A surface that mixes exposed nonpolar side chains with polar and charged ones poses a problem of fit: a binder has to cover the greasy parts without crowding them or leaving polar groups unsatisfied. The site studied here, on a DUF6634 family protein from Bradyrhizobium, spread such a mixture over strands, loops and a helix. All structures and effects below were computed, and none was confirmed by experiment.

Target sequence: MLTRFFRFLDPTLISPDLAPRLRRLADDCEQLKAHGIVTPQMLRNAPLLEAWTPALTPEGLHLVGRAFGHPVHGDRTVMTSQLWWADPEGQWMRSLSRFYRLGSPINVDDLRGPGATVH

Starting nanobody (VHH) sequence: QVQLVESGGGLVQAGASLRLSCAASGSIEGIYIVVSGWYRQAPGKQRELVAAIIDLTGTTNYADSVKGRFTISRDRAKNMVYLQMNSLKPEDTAVYYCNFLYVDKGRVGDSWGQGTQVTVSS

Modelled complex:
């Protein structure tokens, strides 16, 4: 049974915000096809992700990094939802939930998380 | 919760080699390793980065003091990270700690091992 191994496939766990996130992603897909580029307006409210690094889960590819201006988390280390698109020039990426503006790739000391203190 | 155990430390003469190992165990179901690293702390000094490896890409980073002498590597199937230390110097004497940065159900966390002593005599 797939849902025993991959709980994110369980339809009883679909979050209320999944459908609107998918609709916004589809809208952005149409805009990218129409314009060929991501416009400054599309990035206006995008949080900045610094010290980022890729991570792979069964859901797909993600970034882990320090987020600034994030609408849910504020300024903290986060994992994005799965990636859908990325700027070939490295300035932005689009996860399932939103665009991110990208800063510098990881310096290992920047991604310690809440439990990074030595005990 | 990811638990880490270092091994492979010891007392050696300058110029010798050691290989440190770090095993991840415990509750690793649903845990995805993002970055693995080795840090060291000499008496009276702050803990410093020695080497790190990004799990997905294999990209490595080294402290300048160990470049060309130390090599970090990983065995993803075994959840193991290694530090091959060649041409050891007395200045490399320290407790060596491994660290994993990981994600667990969308939350970022990290774990540290208890440390393994490396002593290099002149």
């Amino acid at each position: 049974m797939l849902t025993r191994f991959f709980r994110f496939l369980d339809p009883t766990l679909i979050s209320p915000d999944l459908a609107p996130r998918l609709r916004r992603l589809a809208d952005d897909c149409e805009q990218l096809k129409a314009h060929g580029i991501v416009t400054p307006q599309m990035l206006r409210n995008a949080p900045l992700l610094e010290a980022w690094t890729p991570a792979l889960t069964p859901e797909g590819l993600h970034l882990v990094g320090r987020a600034f201006g994030h609408p849910v988390h504020g300024d903290r280390t986060v994992m994005t939802s799965q990636l859908w698109w990325a700027d070939p020039e490295g300035q932005w990426m689009r996860s399932l939930s939103r665009f991110y503006r990208l800063g510098s790739p990881i310096n290992v000391d920047d991604l310690r998380g809440p439990g990074a203190t030595v005990h | 919760q990811v638990q880490l155990v270092e091994s492979g430390g010891g007392l050696v003469q300058a110029g010798a080699s050691l290989r440190l190992s770090c095993a991840a165990s415990g509750s690793i179901e649903g845990i995805y390793i993002v970055v693995s690293g080795w840090y060291r702390q000499a008496p009276g000094k702050q803990r410093e980065l020695v080497a790190a490896i990004i799990d997905l890409t294999g990209t490595t980073n080294y402290a300048d003091s160990v470049k060309g002498r130390f090599t970090i590597s990983r065995d993803r199937a075994k959840n193991m990270v290694y530090l091959q230390m060649n041409s050891l110097k007395p200045e490399d004497t320290a407790v060596y700690y491994c660290n994993f940065l990981y994600v667990d159900k969308g939350r970022v966390g990290d774990s540290w091992g208890q440390g393994t002593q490396v002593t290099v005599s002149s």

Residues were numbered sequentially along each chain, without an antibody numbering scheme. Mutations always refer to the binder, and each variant was built on and compared with the running best.

At the start, the binder's CDR1 laid Y32 against target T57 and P58, and V34 against target A55 and V64. In CDR2, L56 met target P54 and L56. CDR3 placed V103 on target M79, V108 on target V64, T77 and V78, and R107 near the like-charged target R76. Framework residues Y39 and W112 flanked target R112.

V108Y, in CDR3, was predicted to bind worse. The valine had rested against target V64, T77 and V78, whereas the tyrosine variant could not be placed reliably. The ring may have been too bulky for this patch of strand.

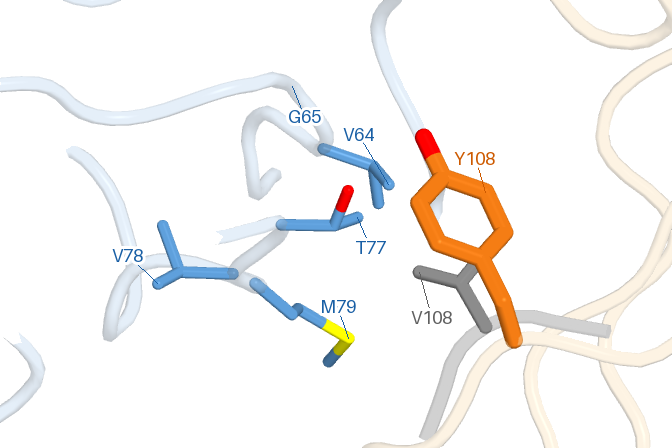
Binder V108Y near target V64, T77, V78 and M79, with the old side chain in gray, the new one in orange and target residues in blue. Throughout, dashed lines are the polar contacts of just the one model drawn; the text counts only contacts that most of the models share.

V103M, also in CDR3, left predicted binding about the same. Valine had touched only target M79; the longer, flexible methionine also reached target A55, T57 and V64. The binder shifted and its L56 met target A55, but the wider contact brought no net benefit.

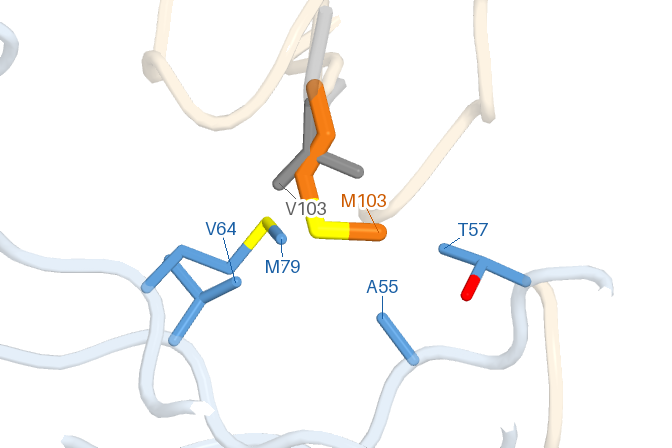
Binder V103M with target A55, T57, V64 and M79.

V108L made little predicted difference. Leucine kept the contact with target V64 and exchanged target T77 and V78 for V118, suggesting that a slightly larger aliphatic group could be accommodated. The starting design remained the running best.

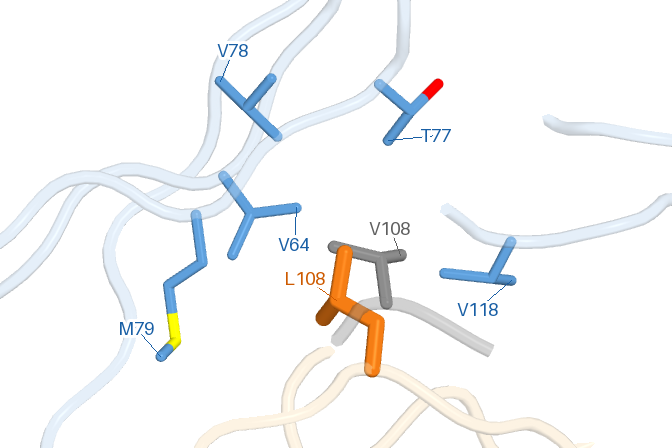
Binder V108L with target V64, T77, V78, M79 and V118.

V108H was predicted to bind far worse. Valine's fit against target V64, T77 and V78 gave way to an uncertain binding geometry. A flat, polar imidazole was probably a poor partner for these branched side chains.

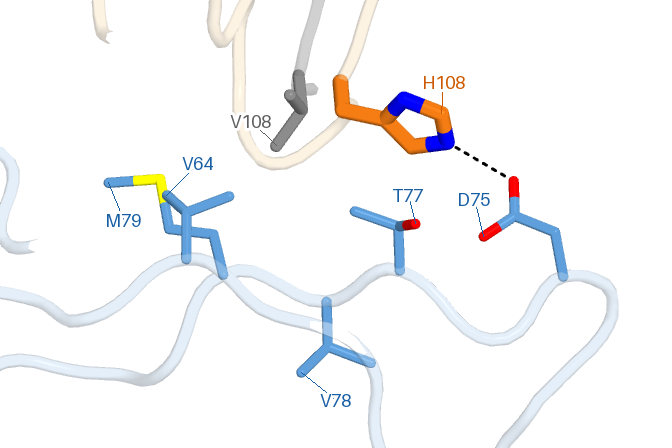
Binder V108H with target V64, D75, T77, V78 and M79.

V35I/D110Q gave a predicted gain and became the running best. In CDR1, V35 had only grazed target T53 and I106, while isoleucine, one carbon larger, settled against target T53 and L111. In CDR3, D110 had brushed target R112, and the neutral glutamine made no persistent contact. Binder L56 also gained target A55, and binder V108 gained target M79. Fuller nonpolar packing was a plausible cause, but neither mutation was tested alone.

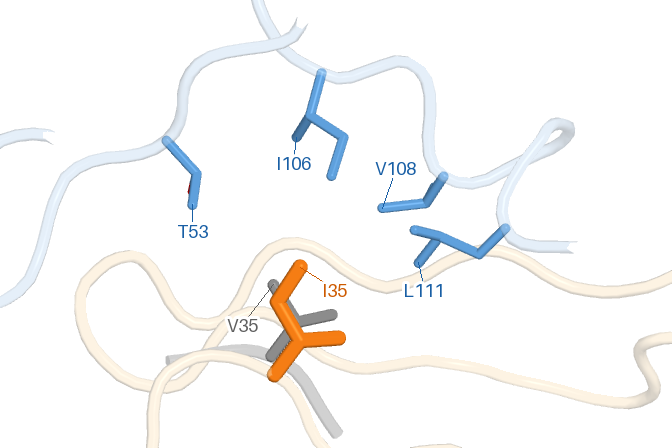
Binder V35I with target T53, I106, V108 and L111.

R107Q, in CDR3, was predicted to bind better and was carried forward. Neither arginine nor glutamine held a lasting target contact, and binder V108 lost target V64, so contacts did not explain the gain. Removing a positive charge may have helped, given its proximity to target R76 in the starting model.

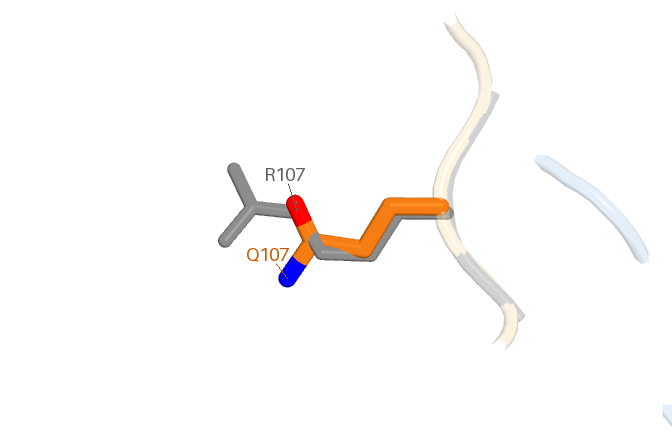
Binder R107Q, with no target residue close enough to be drawn.

I54L, in CDR2, was expected to hurt. Isoleucine had lightly touched target T53 and I106. Leucine engaged target I106 more fully, but nearby binder L56 lost target A55. Moving the side-chain branch outward may have disturbed the seating of the loop.

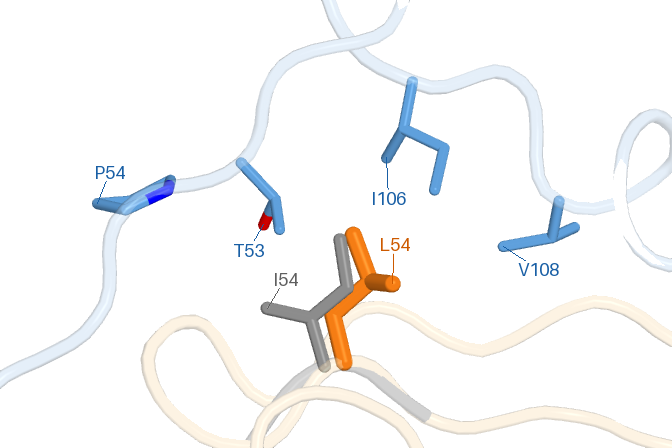
Binder I54L with target T53, P54, I106 and V108.

V108S produced a large predicted loss. Valine had lain against target T77 and V78, whereas the small, polar serine merely skimmed T77. The binder moved, its V34 left target V64, and its Y39 lost a hydrogen bond to the backbone of target L111. Taken with the tyrosine, leucine and histidine variants, this pointed to a need for a medium-sized aliphatic side chain.

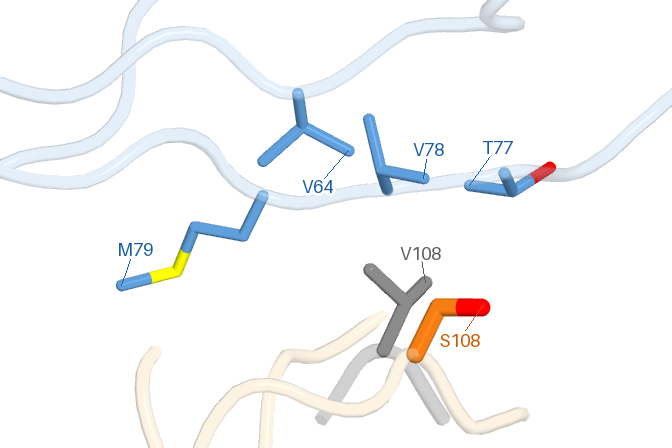
Binder V108S with target V64, T77, V78 and M79.

Y32H, in CDR1, was predicted to bind worse. Both rings contacted target T57 and P58, and the variant even added contacts from binder I35 to target I106 and from binder V108 to target V64. The contacts therefore left the loss unexplained, although tyrosine's larger, less polar ring may have covered the proline better.

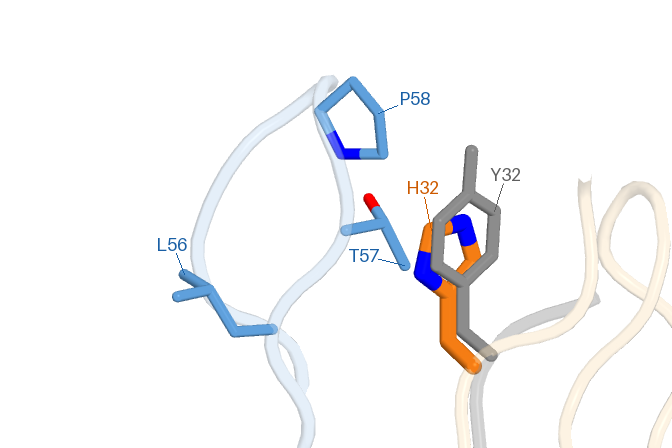
Binder Y32H with target L56, T57 and P58.

I35L/I54S, spanning CDR1 and CDR2, brought a predicted loss. At position 35, leucine retained target L111 but gave up T53. At position 54, the light contacts with target T53 and I106 shrank to T53 alone. Binder V108 regained target V64, while binder L56 lost target A55, as it had with I54L. Either the changed shape or the lost nonpolar bulk could have been responsible.

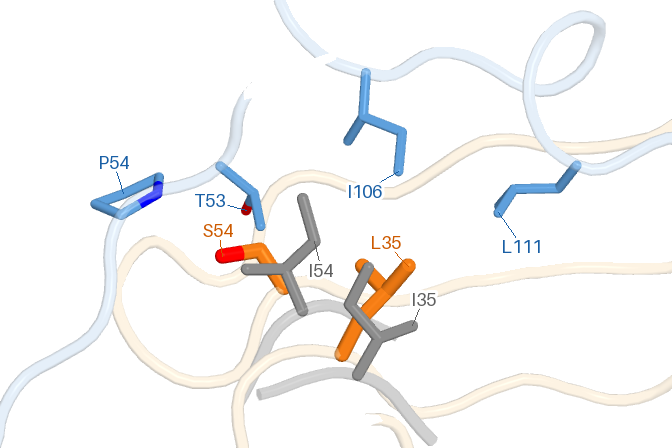
Binder I35L/I54S with target T53, P54, I106 and L111.

N61Y/L101Y was predicted to be roughly neutral. In CDR2, N61 had contacted target L111; tyrosine added target N107 and V108 and a hydrogen bond to the backbone of target I106. In CDR3, L101 had grazed target V64, whereas tyrosine lay against target G115 and hydrogen-bonded to its backbone. Binder L49 also reached target R112. The new bonds may only have repaid the cost of displacing water, or the mutations may have offset each other. Neither was kept.

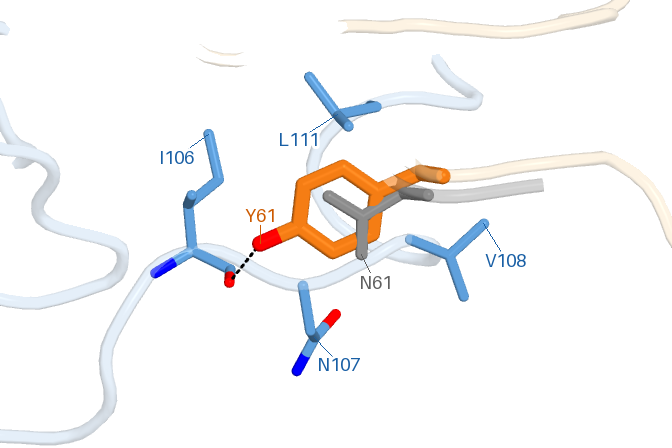
Binder N61Y with target I106, N107, V108 and L111.

L56V, in CDR2, was expected to help and joined the running best. Valine kept leucine's contacts with target P54, A55 and L56 and added target L61, despite being shorter. Binder I35 gained target I106 and V108, and the backbone hydrogen bond made by binder Y39 moved from target L111 to target V108. Binder V34 lost target V64, and binder V108 lost target V78. The compact side chain may have let the binder sit closer to the strand and helix.

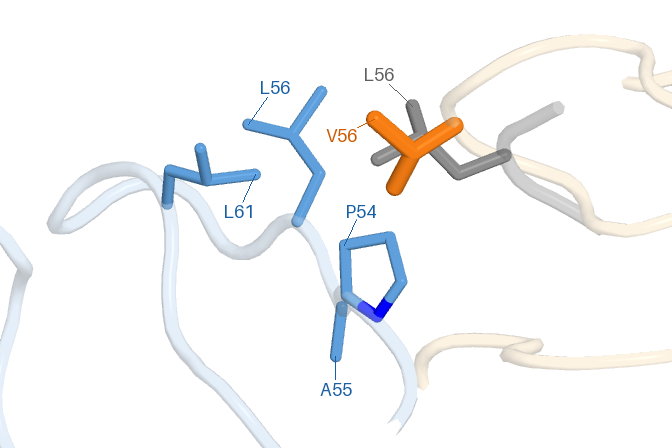
Binder L56V with target P54, A55, L56 and L61.

I31V/T59E, in CDR1 and CDR2, had no clear effect on predicted binding and was not retained. Neither position made a steady contact before or after, which probably explained why a smaller side chain and an added negative charge mattered so little.

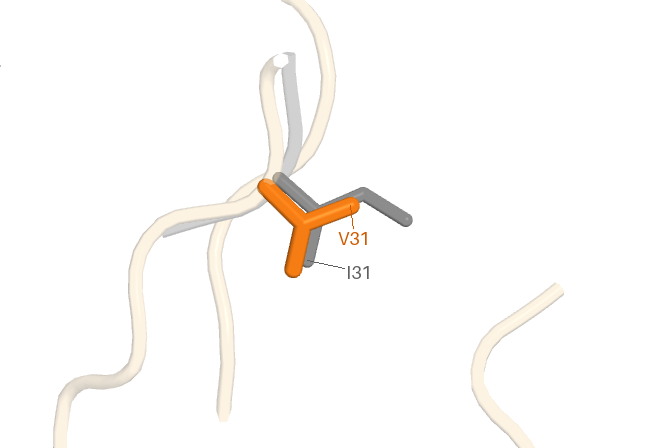
Binder I31V, with no target residue close enough to be drawn.

G106Y, in CDR3, was predicted to bind worse. Glycine had only skirted target M79, while tyrosine rested on it and hydrogen-bonded to target E59. However, binder Y39, Q110 and W112 all lost hold of target L111, including a backbone hydrogen bond that Q110 made in the running best. Adding bulk or stiffness to the loop apparently cost more at the helix than it returned locally.

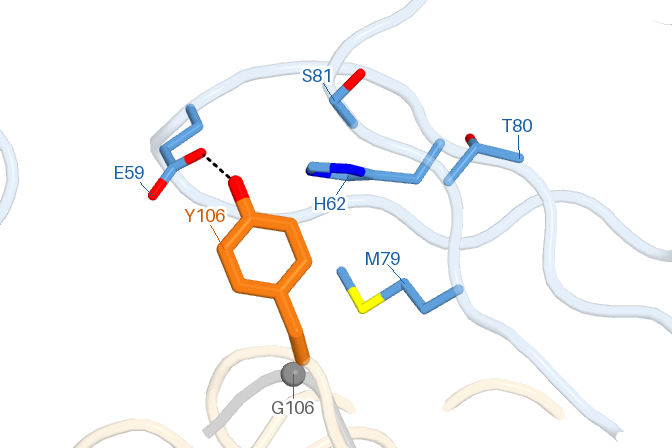
Binder G106Y with target E59, H62, M79, T80 and S81.

L101I, in CDR3, was expected to hurt. Leucine had by then been making faint contact with target T53 and I106. Isoleucine instead met target L111, and binder W112 lost that same partner, suggesting that the new contact displaced a more useful one.

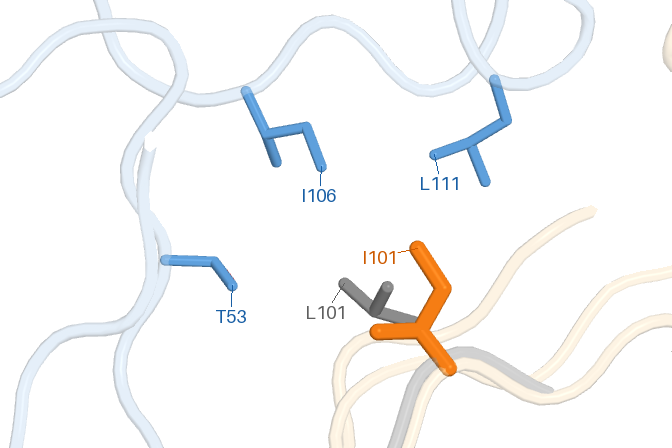
Binder L101I with target T53, I106 and L111.

I35F/A52R was predicted to bind far worse. Binder I35 had nestled among target T53, I106, V108 and L111, but phenylalanine kept only I106. In CDR2, A52 had touched target V108; arginine instead reached target I106 and hydrogen-bonded to the backbone of target N107. As the binder shifted, its Y39 lost target R112 and the bond to target V108, and its L49 traded target D109 for L111. Renewed contacts from binder V34 to target V64 and binder V108 to target V78 did not compensate. One or both larger residues probably crowded the helix.

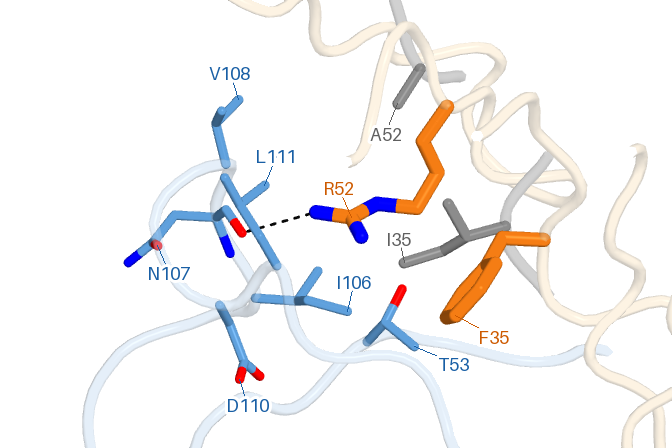
Binder I35F/A52R with target T53, I106, N107, V108, D110 and L111.

The best design overall carried V35I/L56V/R107Q/D110Q. It had a confidently modelled interface and was predicted to bind far better than the start.

Final sequence: QVQLVESGGGLVQAGASLRLSCAASGSIEGIYIVISGWYRQAPGKQRELVAAIIDVTGTTNYADSVKGRFTISRDRAKNMVYLQMNSLKPEDTAVYYCNFLYVDKGQVGQSWGQGTQVTVSS

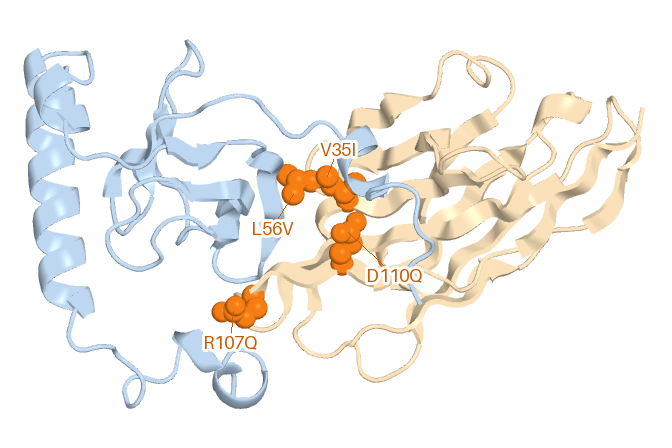
The final complex, with the target in pale blue, the binder in pale orange and the side chains that differ from the start as orange spheres.

For this target, the predictions favored compact aliphatic side chains along the strands: binder V56 against target P54, A55, L56 and L61, and valine or leucine at binder 108 against target V64. Binder V34 and V103 covered target A55 and M79, and tyrosine was preferred to histidine at binder 32, over target T57 and P58. Binder I35 bridged the strand and the helix, although its contribution was never isolated. The helix, from target V108 to R112, was held largely by binder framework residues Y39, R47, L49 and W112, with help from A52, N61 and Q110. The predictions also favored glutamine over arginine at binder 107, and keeping I54, L101 and G106. They argued against rings or small polar residues at binder 108, against enlarging binder 35 and 52 together, and against new contacts made at the expense of those around target L111.